Researcher: The target is the TnpV protein from Lachnospiraceae bacterium oral taxon 500.

Target sequence: MTYKEESDELIKWYAEENRKISEKMREHPVPGLDHPLEVEVKALHQVWLKKLKELQKNTESNKITIRSLQE

Starting binder sequence: NKIKELEKKEREKRRKMQEKLRDWKTMLLEEYRNSESSPEAFVKLFASNIENLEGMGISAEQIKIAFKEVIEEIKNEGADEDLIKRLEELLQ

Predicted structure:
Amino acid sequence: MTYKEESDELIKWYAEENRKISEKMREHPVPGLDHPLEVEVKALHQVWLKKLKELQKNTESNKITIRSLQE
Amino acid sequence: NKIKELEKKEREKRRKMQEKLRDWKTMLLEEYRNSESSPEAFVKLFASNIENLEGMGISAEQIKIAFKEVIEEIKNEGADEDLIKRLEELLQ
């Protein structure tokens, strides 16, 4: 699976999880600006970035290996 | 003093709202910059971020103002015109 394919799958997962949180917010509105699910949105964002950085590291490792074989 | 206390509370509420809008603008820009070659996914994320802010009780007008600023930043970074058009439609 290519980097683009893996990144697209990761973004699809992230978007669906974010949508689920937004749906819960809409179903359980709170007065004021401090919805308890805000922290879950921010946490999900950080998880996505971490997974994406791990994917990028694996892809860079593969590129380095390919260059070595060409020599 | 009561009037001054009410004015201070309104100023603090506006500051908190602007802080949340700034946080979401930052996350949205990170999403754009890391969504490399997947405009369909980013359109969905843009919509999801709108829904997050609406779910927290931020008005559609405030979201529109803040996210139009994001669209301008994305445009300045060379975003495709079709993507820009689709994002603007989400803010209608």

Modeller: All structures here are computed rather than measured, so every effect on binding is a prediction.

Researcher: What does G55N do, in the binder's second helix?

Modeller: Predicted affinity is higher. Glycine only grazes the target's M25 and H35, whereas asparagine rests against its M25 and R26, probably filling space that glycine leaves empty. Elsewhere, binder K44 gains a salt bridge to target E16. This candidate becomes the parent sequence.

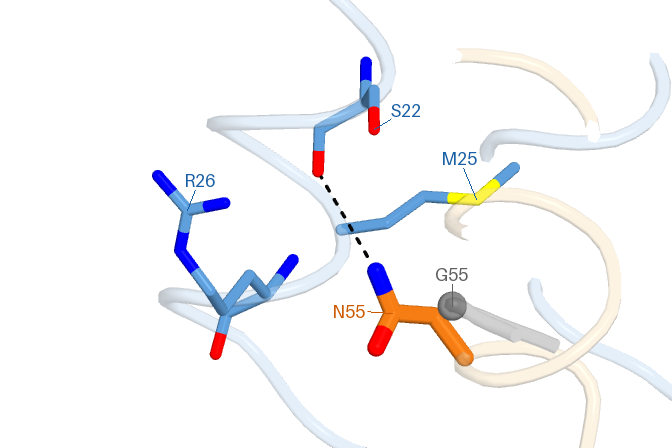
G55N beside target S22, M25 and R26, with the old side chain gray, the new one orange and target residues blue. Here and below, any dashes link polar atoms that lie close in one sampled model; the text goes by what most predictions agree on, which may be fewer bonds.

Researcher: What about adding K13R and E31A, both in the first helix?

Modeller: The pair is expected to enhance affinity. Lysine 13 hardly reaches target L33, but arginine lies against it and hydrogen-bonds to the backbone of target P31. Alanine 31 gives up glutamate's hydrogen bond to target Y14 and most of its contact with Y14 and W48. Arginine may secure the target's loop, and alanine may spare the cost of burying a charge among aromatic rings, but their contributions can't be separated. Both join G55N in the parent sequence.

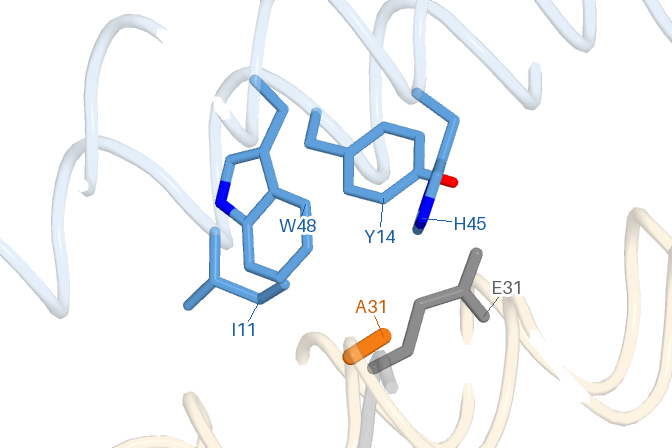
E31A with target I11, Y14, H45 and W48.

Researcher: And K20I, also in the first helix?

Modeller: That is a poorer predicted binder. Isoleucine still touches target L33 and E38, but cannot make lysine's salt bridges to D34 and E38. This acidic patch seems to need a positive partner, and the parent sequence keeps K20.

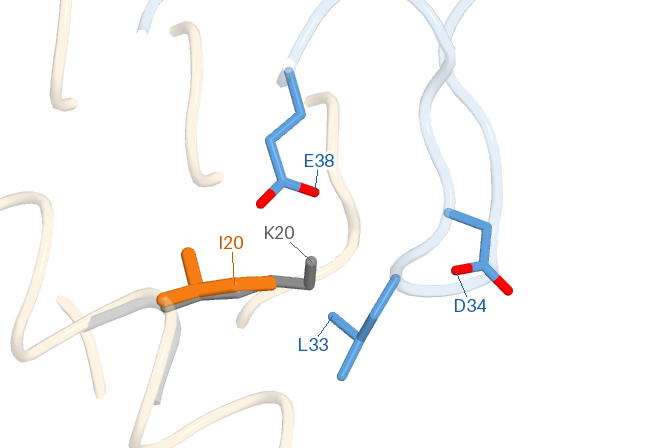
K20I with target L33, D34 and E38.

Researcher: How do N49H and N52V fare together in the second helix?

Modeller: Predicted affinity is about the same. Histidine 49 hydrogen-bonds to target Y14 and N18, where asparagine made little contact. Valine 52 loses the hydrogen bonds to target N18 and S22, but stays against S22 and M25 and adds V41. Gains and losses may cancel, and neither change is kept.

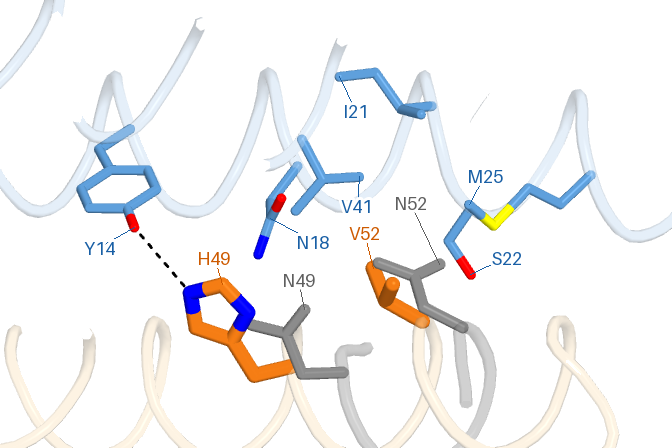
N52V and N49H with target Y14, N18, I21, S22, M25 and V41.

Researcher: What happens with N55L?

Modeller: The modelled interaction gets weaker. In the current parent sequence, N55 sits against target M25 and P29, and its backbone hydrogen-bonds to that of V30. Leucine contacts M25 and R26 instead, without those links to the loop. Since the lost bond is between backbones, the side chain presumably affects how closely the two chains settle. N55 stays.

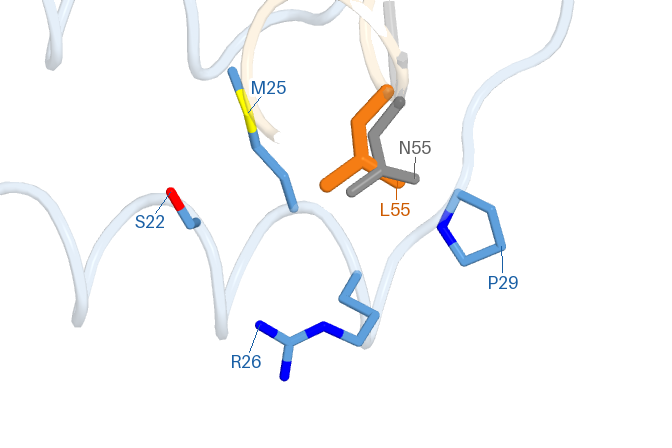
N55L with target S22, M25, R26 and P29.

Researcher: Suppose N52V comes with S35G, in the loop between the first two helices?

Modeller: There is little difference in predicted affinity. Serine 35 lies against target I11, while glycine only brushes S7, W48 and L52. Valine 52 again trades hydrogen bonds for contact with target V41. The binder's loop appears to adjust, as its E36 picks up target Y3 and S7. The parent sequence stands.

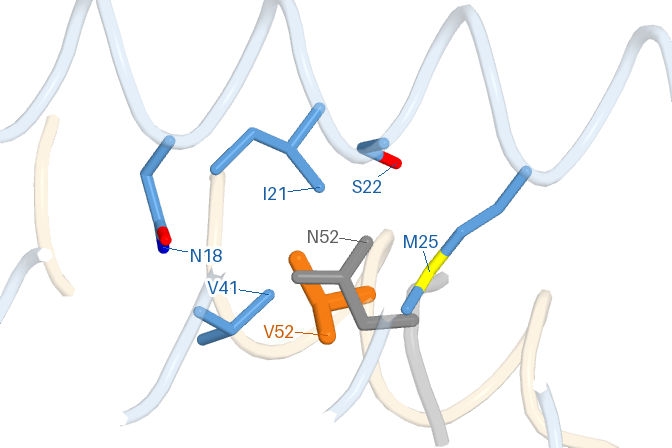
N52V with target N18, I21, S22, M25 and V41.

Researcher: And N52V with G57N, in the loop after the second helix?

Modeller: The modelled interaction is about as strong as before. Valine makes the same exchange. Glycine 57 has a backbone hydrogen bond to target V30, whereas asparagine bonds to the backbone of both V30 and G32 and rests on G32. Neither change is carried forward.

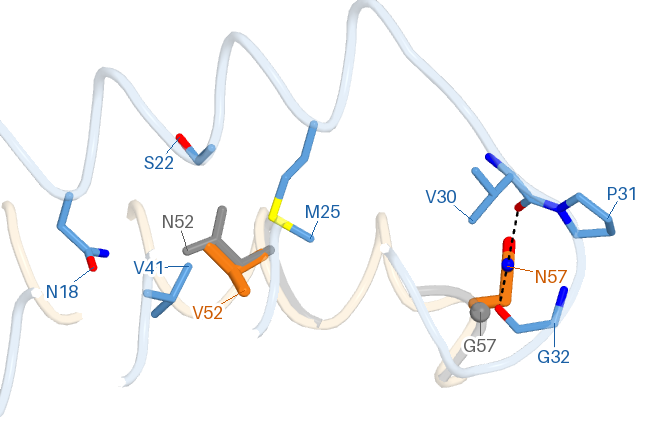
N52V and G57N with target N18, S22, M25, V30, P31, G32 and V41.

Researcher: What does G57N do alone?

Modeller: It leaves predicted affinity essentially unchanged, and isn't kept. Asparagine again engages target V30 and G32, while binder R13 loses its bond to target P31, so one hold on the loop may replace another. Comparison with the previous candidate also suggests that valine at binder position 52 is roughly neutral.

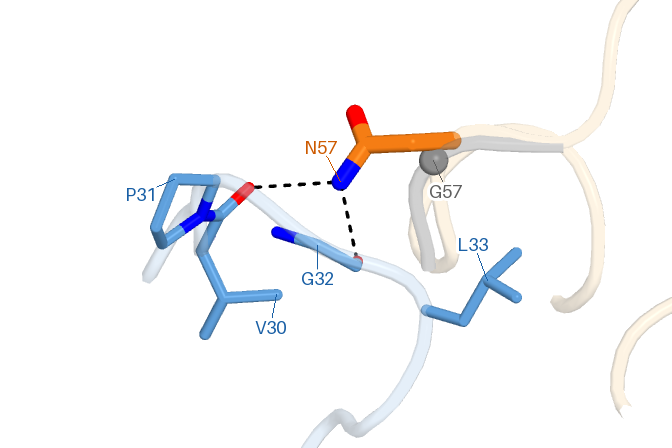
G57N with target V30, P31, G32 and L33.

Researcher: How about L45Y with N55K, both in the second helix?

Modeller: Predicted affinity is much lower. Leucine 45 fits against target Y14, A15 and N18. The larger tyrosine keeps Y14 but points toward H45 and W48, hydrogen-bonding to H45. Lysine 55 bonds to target S22, loses P29 and V30, and brings a positive charge beside R26. Binder M56 also loses its backbone bond to target L33. Either change could be responsible, and both are dropped.

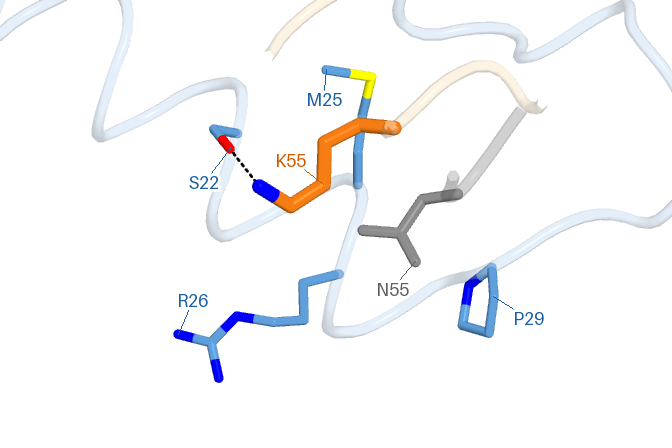
N55K with target S22, M25, R26 and P29.

Researcher: What about two loop changes, S37Q and I58Y?

Modeller: They are expected to reduce affinity sharply. Glutamine 37 touches target K4, as serine does, and tyrosine 58 touches target L33, as isoleucine does. However, binder R13 and K16 both come away from L33. The bulky tyrosine may crowd them out, though this pair doesn't isolate the cause. The parent sequence retains S37 and I58.

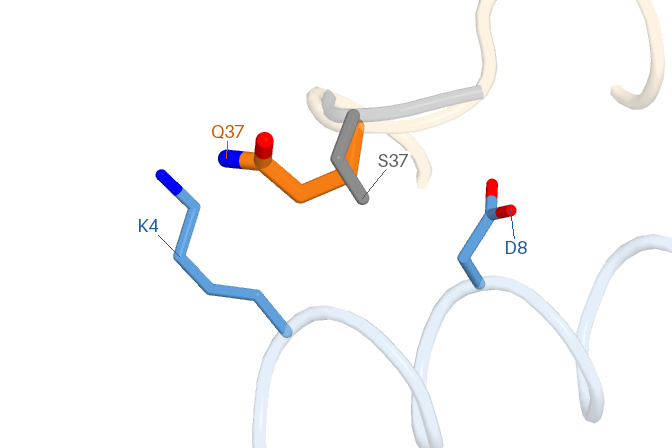
S37Q with target K4 and D8.

Researcher: Does reversing a charge with E12K matter?

Modeller: Predicted affinity hardly moves. Neither glutamate nor lysine at this position in the first helix makes lasting contact with the target, which probably explains the indifference. E12 remains.

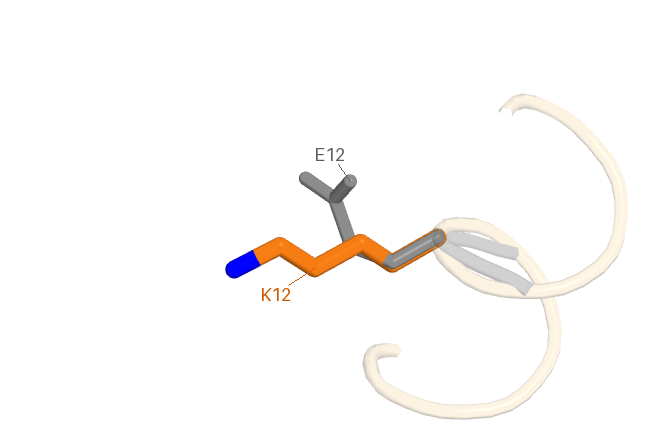
E12K, with no target residue near enough to be drawn.

Researcher: What does N52R do?

Modeller: It gives a far poorer predicted binder. Arginine abandons asparagine's hydrogen bonds to target N18 and S22, lies along M25 and V41, and forms a salt bridge with E38. Meanwhile, binder K20 loses its own bridge to E38. Valine also gives up those hydrogen bonds with little effect, so the likelier problem is a long, charged side chain competing for a partner already in use. N52 stays.

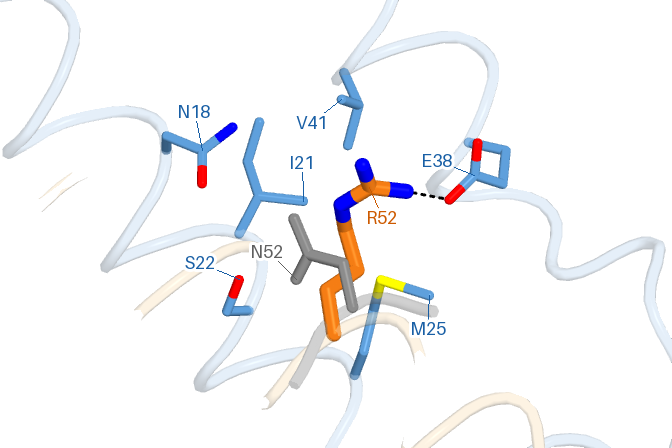
N52R with target N18, I21, S22, M25, E38 and V41.

Researcher: And reverting with R13K while making N55E?

Modeller: Predicted affinity is lower. Lysine 13 loses the bond to target P31 and most of the contact with L33. Glutamate 55 gains a salt bridge to target R26 but gives up P29 and V30. Both changes loosen contact with the same loop, and the new bridge apparently doesn't compensate. Neither is adopted.

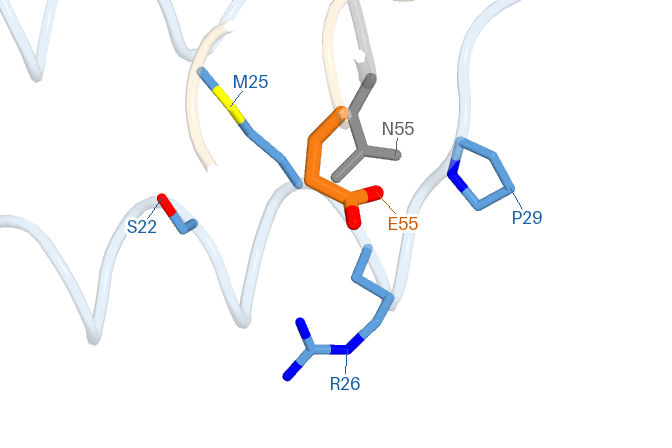
N55E with target S22, M25, R26 and P29.

Researcher: What about S38D in the loop and A41N in the second helix?

Modeller: The modelled interaction stays much the same. Aspartate 38 replaces serine's hydrogen bond to target D8 with a nearby like charge, while asparagine 41 keeps alanine's contacts with target I11 and K12. Binder K44 also loses its bridge to target E16. These contacts look unfavorable and don't explain the lack of a penalty. The parent sequence is unchanged.

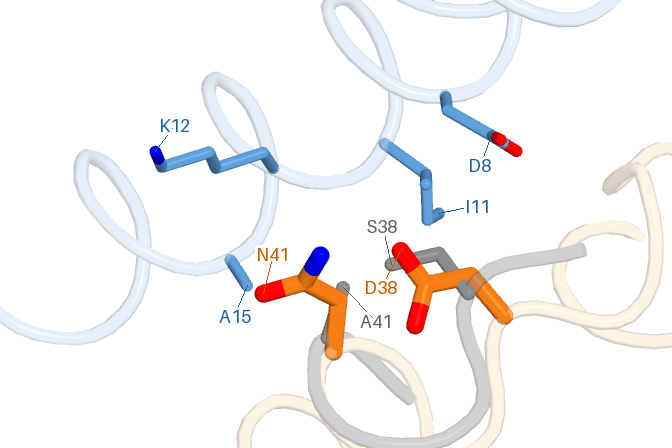
A41N and S38D with target D8, I11, K12 and A15.

Researcher: How does L45I compare?

Modeller: It is a comparable predicted binder. Isoleucine keeps leucine's contacts with target Y14 and A15, and exchanges N18 for I11. A branched hydrophobic side chain of the same size seems to suit this largely nonpolar patch equally well. With no clear gain, L45 remains.

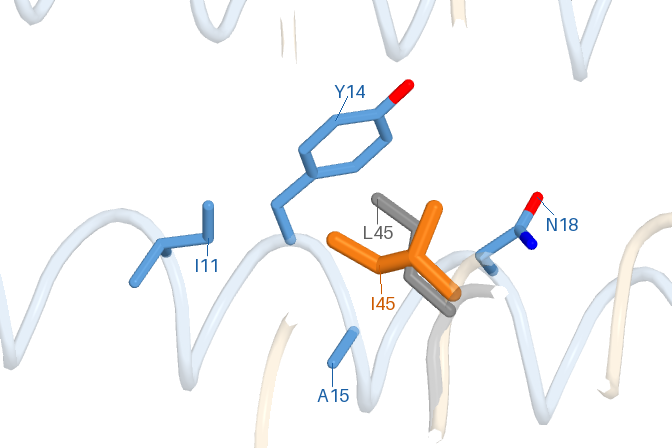
L45I with target I11, Y14, A15 and N18.

Researcher: What happens with W24R, in the first helix?

Modeller: The modelled interaction gets much weaker. Tryptophan spreads across target E38, V41 and K42. Arginine swaps that packing for a salt bridge to E38, and binder K20 loses its bridges to target D34 and E38. The broad ring probably provides a fit that a flexible charged chain cannot, so W24 stays.

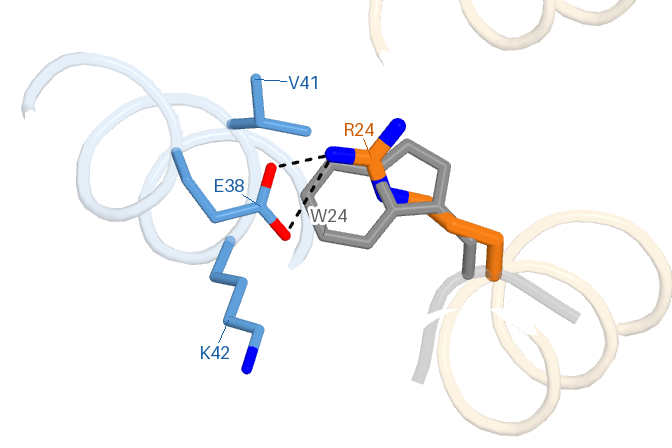
W24R with target E38, V41 and K42.

Researcher: And L45M?

Modeller: Predicted affinity is far lower. Methionine touches target I11, Y14 and A15, just as the tolerated isoleucine does, so local contacts don't account for the difference. Farther away, binder N55 loses target P29 and V30, and binder R13 loses target P31. The longer, unbranched side chain may shift how the helix sits, but that is uncertain. The change isn't kept.

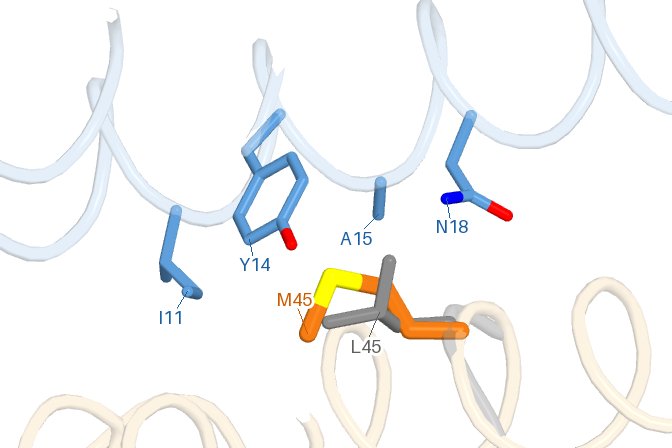
L45M with target I11, Y14, A15 and N18.

Researcher: Which sequence comes out best overall?

Modeller: The one carrying K13R, E31A and G55N. It is a far better predicted binder than the starting sequence, and its interface is modelled with confidence.

Final binder sequence: NKIKELEKKERERRRKMQEKLRDWKTMLLEAYRNSESSPEAFVKLFASNIENLENMGISAEQIKIAFKEVIEEIKNEGADEDLIKRLEELLQ

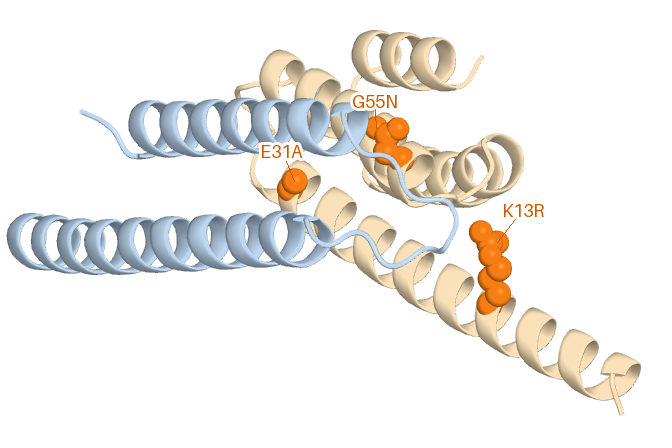
The whole final complex, with the target pale blue, the binder pale orange and side chains that differ from the start as orange spheres.

Researcher: What does this target want from a binder?

Modeller: The predictions favor close contact with the target's loop from P29 to L33, along with well-fitted packing on its helices. At the loop, they favor asparagine at binder position 55 over glycine or leucine, and the candidates with lysine or glutamate there also have lower predicted affinity. The backbones of binder M56 and G57 add hydrogen bonds, while R13, K16, M17 and I58 gather around target L33. Arginine at 13 is favored together with alanine at 31, though their separate worth is unknown.

Elsewhere on the binder, the predictions favor a positive lysine at 20 for target D34 and E38, and a broad tryptophan at 24 across target E38, V41 and K42. Position 45 suits leucine or isoleucine against target Y14 and A15, and position 52 suits a compact residue such as asparagine or valine. Positions 12 and 57 tolerate the changes tried, as do 35, 38, 41 and 49 in their pairings.

The predictions argue against isoleucine at 20, methionine at 45, and the pairs L45Y with N55K and S37Q with I58Y. They also argue against arginine at 24 or 52, where a new salt bridge to target E38 comes with the loss of the one binder K20 already makes.